The target is the type-1 glutamine amidotransferase domain of the carbamoyl phosphate synthase small chain from Leptospira interrogans serogroup Icterohaemorrhagiae serovar copenhageni.

Target sequence: KLAVYDYGVKTNILRLLDANGFAVTVYPAKTPSEEIMKEGTDAFFLSNGPGDPAPLDYAIASTQKIMEKRYPLFGICLGHQIIGLSLGKKTEKMKFGHRGGNQPVKNLETGQVEITSQNHGFAVIDDQKQDEPISFLNLNDHTVEGILKSGYPLLTVQYHPESAPGPNDSRYLFQKFYDLVEKTKKG

Starting minibinder sequence: QRTTTRNFRVRAPDGRWLHVRVREILYTEPLPNGPYRFRFEYDYESEEGEDVEPLVDELEELFFDQ

Co-folded model of the target and the binder:
């Protein structure tokens, strides 16, 4: 069972979560995470959405509780930024942002470059914590495109792996999160 | 309940072109206090009457890329 926080969730995200084996329930953005935890939830997903993540105190608080209880967690775009803030990182407003389907992103775990679709005006600032390495990096301007946390089942991306039409190099991330959740349940 | 229908032309394994209608049905179940559950169902039908089961993964990718 996967709980999705709806900050403006795109339908194609829901399609891809469903297609990759999740039984999804979508919750209003301000739903306390403790209420969701009572429903036998296996994992959480933080959706895309508009605007500055920094004033979203309710989302940051919910996410910190999810992390304290060590639920598997996946965030896309705004969700990635909320996760960054929940880890104590900062965000900044970009002068122009990233907009388009031609953004080269390096997967720092594999060394491979993926062409991504992006549409955002805020970015997480790397605080260089050793146990929270950057997982993806924008090759045009070196902005953060993903974060890890050692020993915690976390997946974040700033870009939109669900986007269409356009590049689909990153659709594997939905399966990757499913596998991460299944591994956590076994372990 | 919402229905989305899209049509695709795909290569069969024997090299022929097939014309497949993909119909997506979205079922939503509202829950108390605002959350909802959903699921997607897919129905595949070729104009040629062929079994498209071997092509389902490709047809899903095409559908999701719209």
């Amino acid at each position: 069972k996967l709980a999705v926080y709806d900050y403006g969730v795109k339908t194609n995200i829901l399609r891809l979560l469903d297609a990759n084996g999740f039984a999804v329930t979508v919750y209003p953005a301000k739903t306390p995470s403790e209420e969701i935890m009572k429903e036998g939830t296996d994992a959480f997903f933080l959706s895309n959405g508009p605007g500055d993540p920094a004033p979203l105190d309710y989302a940051i608080a919910s996410t910190q509780k999810i992390m304290e209880k060590r639920y598997p967690l996946f965030g896309i775009c705004l969700g990635h930024q909320i996760i960054g803030l929940s880890l104590g990182k900062k965000t900044e407003k970009m002068k122009f942002g990233h907009r388009g389907g031609n953004q080269p992103v390096k997967n720092l775990e594999t060394g491979q470059v993926e062409i991504t679709s992006q549409n955002h005006g805020f970015a997480v600032i790397d605080d260089q914590k050793q146990d929270e390495p950057i997982s993806f990096l924008n090759l045009n301007d070196h902005t953060v495109e993903g974060i890890l946390k050692s020993g915690y089942p976390l997946l974040t991306v700033q870009y939109h792996p669900e986007s269409a039409p356009g590049p689909n190099d990153s659709r594997y991330l939905f399966q990757k999160f499913y596998d991460l959740v299944e591994k956590t349940k076994k372990g | 309940q919402r229905t989305t229908t899209r049509n695709f032309r795909v290569r069969a394994p024997d090299g022929r072109w097939l014309h497949v209608r993909v119909r997506e049905i979205l079922y939503t179940e509202p829950l108390p206090n605002g959350p909802y559950r959903f699921r997607f169902e897919y129905d595949y039908e070729s104009e040629e009457g062929e079994d498209v089961e071997p092509l389902v993964d490709e047809l899903e990718e095409l559908f999701f890329d719209q």

All structures and binding outcomes here come from computation, not experiment.

Step 1 makes the substitution P35F in the binder's third strand, where the proline rests against target Y27 and P28. Predicted binding is greatly reduced. The variant has no reliably modelled pose, so its contacts are unknown; phenylalanine may be too bulky, or the strand may need proline's rigid backbone.

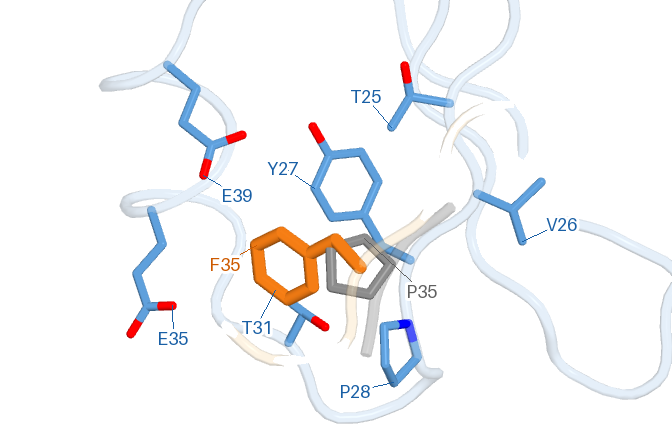
P35F near target Y27 and P28, with the old side chain gray, the new one orange and target residues blue. In every panel, a dashed line is a polar contact in that particular model; the text goes by what most predictions agree on, which may be fewer bonds.

Step 2 applies E24D/N33E/G34H to the starting sequence. Binder E24, on the second strand, forms a salt bridge with target R15, while N33 and G34 graze target P28. Predicted binding is sharply reduced, and the pose becomes uncertain. The shorter aspartate may reach R15 poorly, but any of the three substitutions could be responsible.

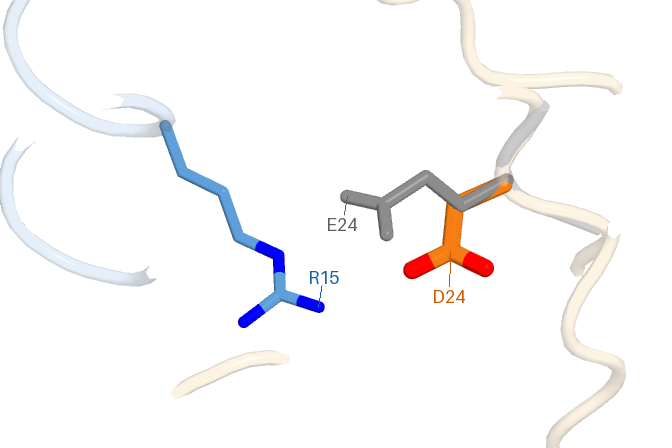
E24D beside target R15, with the variant laid onto the earlier design's pose.

Step 3 changes only that salt-bridging glutamate, with E24K. Predicted binding is reduced. No dependable pose emerges, but lysine would put a positive charge beside target R15, plausibly turning attraction into repulsion.

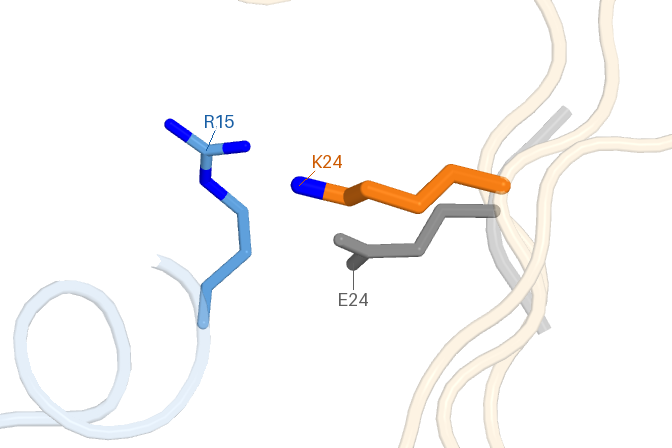
E24K beside target R15.

Step 4 combines F38W/R39F/F63L. Binder F38 sits against target L14, V24 and V26, R39 brushes target D18, and F63, in the binder's helix, leans on target R15. The result is greatly reduced predicted binding, with no clear placement. Tryptophan might overfill the hydrophobic patch, although its effect is not isolated.

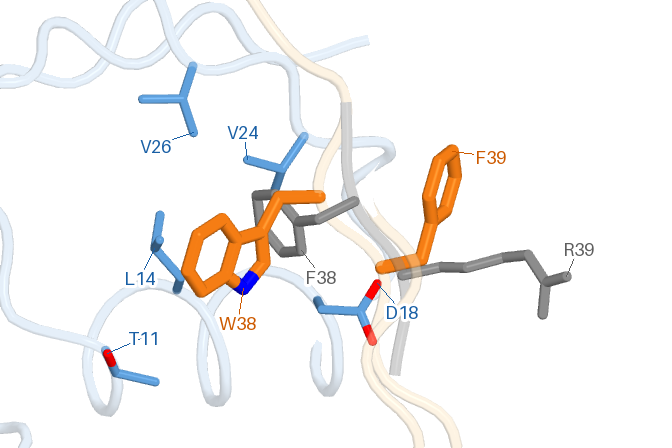
F38W and R39F with target T11, L14, D18, V24 and V26.

Step 5, R37L, replaces a third-strand arginine that lightly touches target V24 and T25. Predicted binding is reduced, and the binder cannot be placed with confidence. Such faint contacts do not explain the loss.

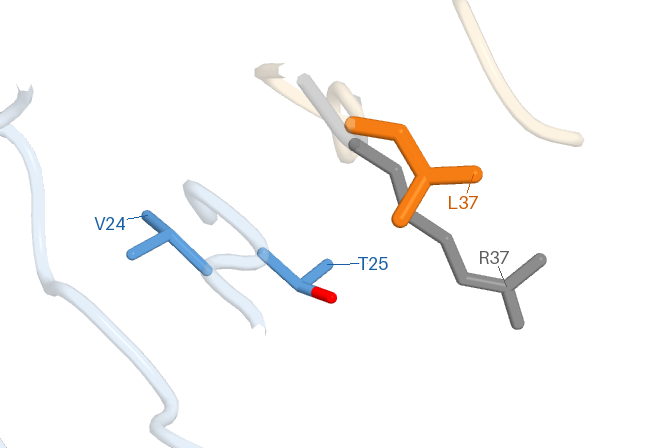
R37L near target V24 and T25.

Step 6 is Y36R. The binder's tyrosine lies against target V26, and their backbones share a hydrogen bond. Predicted binding is improved. The arginine keeps that bond and adds a salt bridge to target D6, the likely source of the gain. Elsewhere, binder D65 gains a hydrogen bond to the backbone of target G166, and binder P35 loses its packing with target P28. This variant becomes the parent sequence, on which further substitutions are made and against which they are judged.

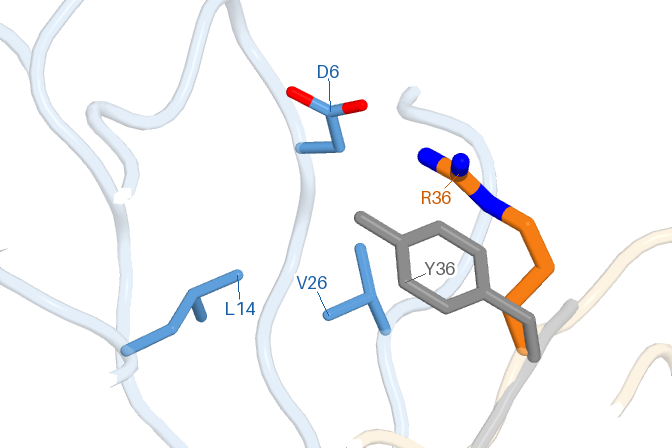
Y36R with target D6, L14 and V26.

Step 7 makes F64L in the helix. The phenylalanine contacts target R15, L16 and A19, and its backbone hydrogen-bonds to target N12. Predicted binding is reduced. Leucine retains R15 and L16 but not A19, and its backbone bonds to target R171 instead. Binder F63 also loses target R15, and binder D65 loses target G166. The smaller side chain probably covers too little of the target helix in this parent sequence.

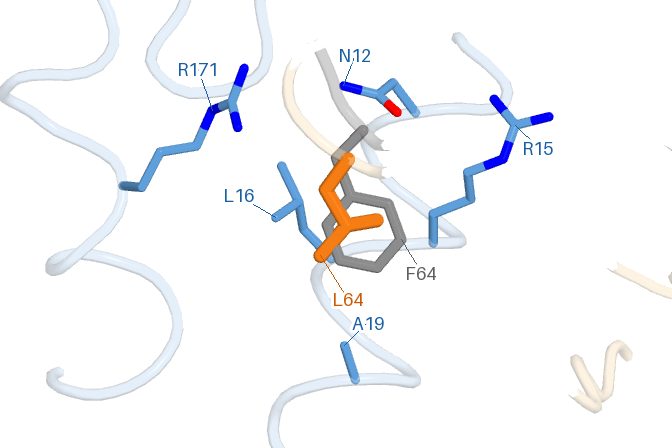
F64L among target N12, R15, L16, A19 and R171.

Step 8, E24I, replaces the glutamate paired with target R15. Predicted binding is strongly reduced, leaving no trustworthy pose. Isoleucine cannot form a salt bridge, so this result and E24K both suggest that the acid matters. Charge alone does not explain why lysine costs less.

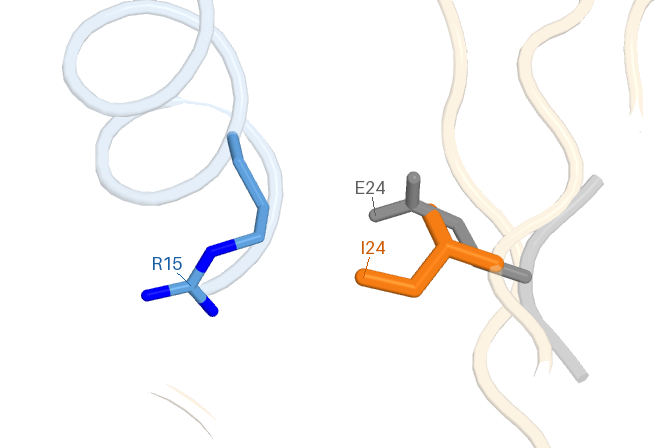
E24I next to target R15.

In step 9, P35M replaces the proline resting on target Y27. Predicted binding is greatly reduced, and the placement is unresolved. Since flexible methionine fares poorly just as phenylalanine does, proline's compact shape or backbone constraint seems more important than hydrophobicity.

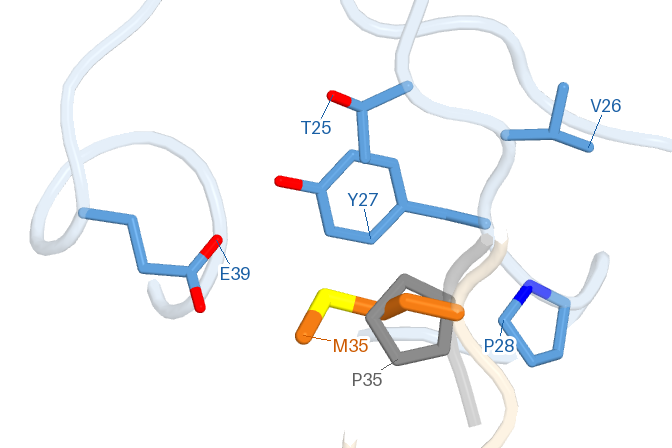
P35M near target T25, V26, Y27, P28 and E39.

Step 10 introduces R36E/R37Q/F63Y. Binder R36 pairs with target D6, R37 skims target V24 and T25, and F63 lies against target R15. Together the substitutions give reduced predicted binding. E36 keeps the backbone bond to target V26 but loses the salt bridge, Q37 settles against T25, and Y63 hardly reaches R15. An acid near D6 is a plausible cause, though the other changes may contribute.

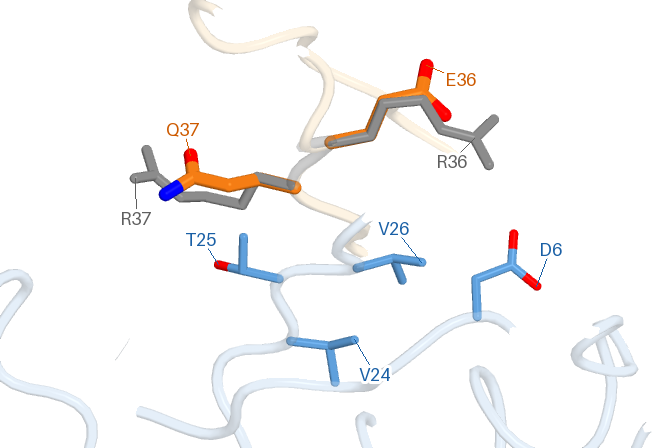
R36E and R37Q with target D6, V24, T25 and V26.

Step 11, Q66S, shortens the binder's C-terminal residue, which just reaches target A164. Predicted binding is essentially unchanged, and the substitution is not kept. Serine makes no lasting contact, and the bond from binder D65 to target G166 disappears, suggesting that neither this bond nor the glutamine contributes much.

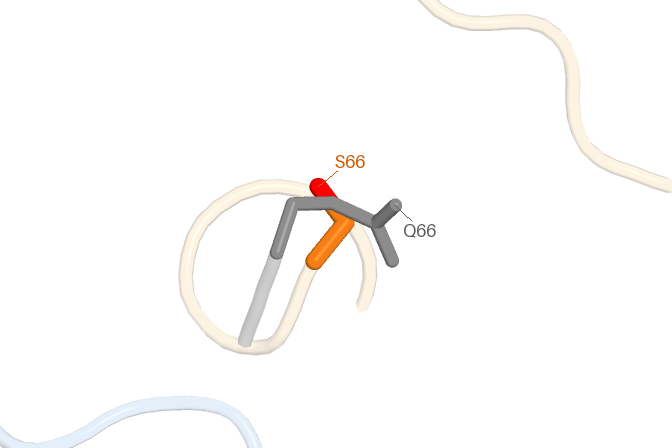
Q66S, with no target residue close enough to draw.

Step 12 makes Y42E in the third strand, where the tyrosine only grazes target R15. Predicted binding is sharply reduced. Despite its opposite charge, glutamate also only grazes R15, while hydrogen bonds from binder F64 to target N12 and from binder D65 to target G166 are lost. The local contacts offer no explanation; the effect may be indirect, through the seating of the binder's helix.

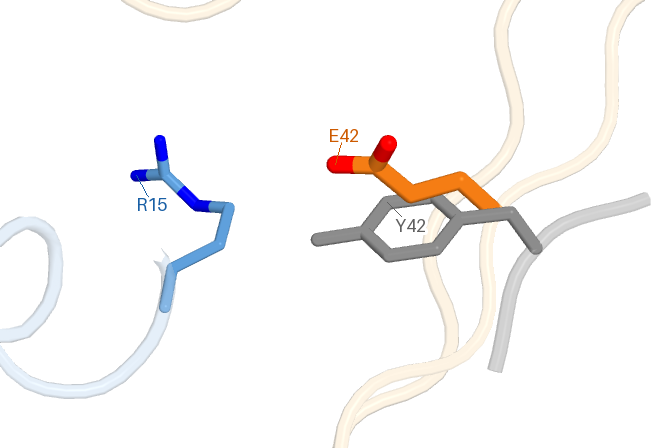
Y42E near target R15.

Step 13, E60F, changes a helix residue with no stable target contact. Predicted binding is improved, and the parent sequence now carries Y36R/E60F. The new ring rests on target A19, probably burying more nonpolar surface. Its neighbours adjust too: binder E61 gains a salt bridge to target R171, and F63 loses its packing with target R15. Binder F64 gives up A19 and its backbone bond to target N12, while gaining packing against target N12 and E162.

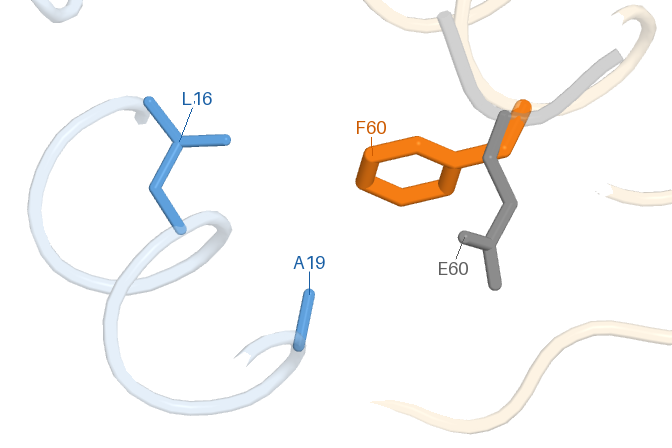
E60F with target L16 and A19.

Step 14 makes N33R at a binder loop position that has no persistent contact with the target. Predicted binding stays about the same, so the parent sequence is retained. Arginine finds no steady partner either, which likely accounts for the indifference.

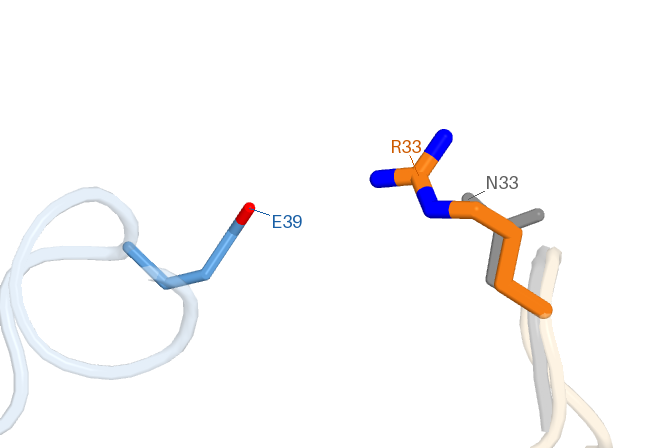
N33R near target E39.

Step 15 repeats F64L, where the phenylalanine now touches target N12, R15, L16, E162, A164 and R171. Predicted binding is improved, and the substitution joins the parent sequence. Leucine fits against N12, R15 and L16 and restores the backbone bond to N12, although binder D65 loses its salt bridge to R171. The only sequence difference from step 7 is E60F. With binder F60 covering target A19, a large ring at position 64 is presumably no longer needed.

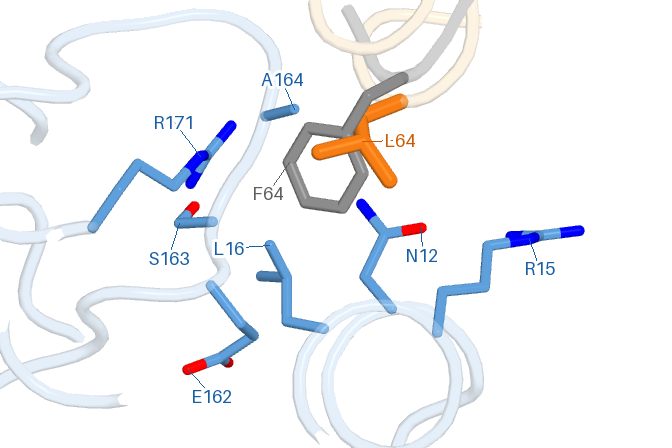
F64L among target N12, R15, L16, E162, A164 and R171.

Step 16 combines E24V/P35G/F63L. Binder E24 and F63 both engage target R15 in the parent sequence, and P35 rests on target Y27. Predicted binding is greatly reduced. V24 and L63 hold no steady contacts, and G35 only brushes the target strand. The binder shifts, gaining hydrogen bonds to target T25 and E39 but losing interactions with target D18, A19 and R171. Removing several supports at once probably unseats it, though their shares cannot be separated.

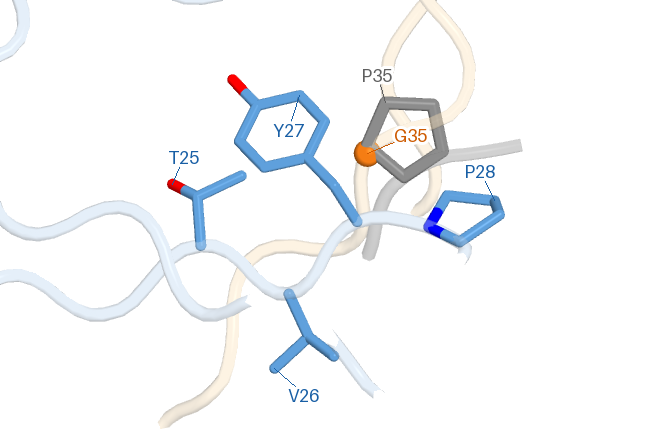
P35G with target T25, V26, Y27 and P28.

Step 17 introduces F8V/Y42R/E61A. Binder F8, on the first strand, has no stable target contact, and Y42 skims target R15. Binder E61 hydrogen-bonds to target N168 and forms a salt bridge with target R171. Predicted binding is improved, and all three substitutions are kept. V8 remains out of contact, R42 sits near the like-charged R15, and the A61 backbone bonds to R171. Binder L64 now packs against R171 and D65 regains its salt bridge there, while binder F40 loses a backbone bond to target D18. The rearrangement around R171 may outweigh the repulsion, but no single substitution can be credited.

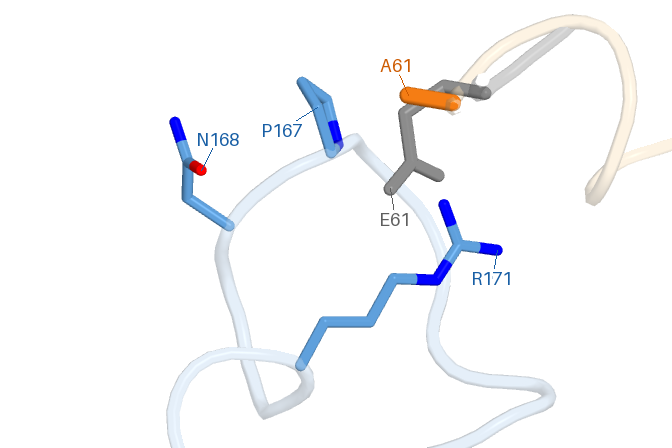
E61A near target P167, N168 and R171.

The best design overall carries F8V/Y36R/Y42R/E60F/E61A/F64L. Its predicted binding is greatly improved over the start, and its interface is confidently modelled.

Final sequence: QRTTTRNVRVRAPDGRWLHVRVREILYTEPLPNGPRRFRFERDYESEEGEDVEPLVDELFALFLDQ

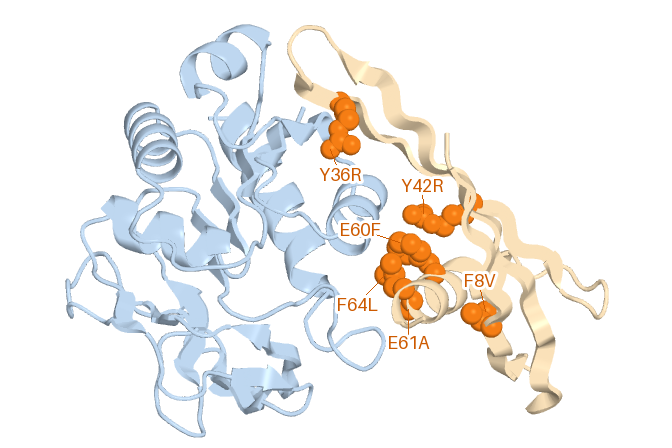
The final complex, with the target pale blue, the binder pale orange and side chains that differ from the start as orange spheres.

Against this target, the predictions favor a binder strand that pairs with the target's strand, through backbone bonds from binder positions 36 and 38 to target V26 and V24. Along it, they favor proline at 35 against target Y27, arginine over leucine at 37, and arginine at 36, although its salt bridge to target D6 is absent from the final model. Binder F38 and F40 provide aromatic packing around target L14, though neither is tested alone. On the neighbouring strand, glutamate at 24 is the favored partner for target R15.

In the binder's helix, the predictions favor a hydrophobic face: F60 on target R15 and A19, F63 on R15, and L64 on target N12, R15 and L16, with leucine preferred only once F60 is present. Target R171 is met by the acid of binder D65, the side chain of L64 and the backbone of A61. The predictions disfavor replacing binder E24 or P35 and placing glutamate at 42, while the single substitutions at loop positions 33 and 66 make little difference.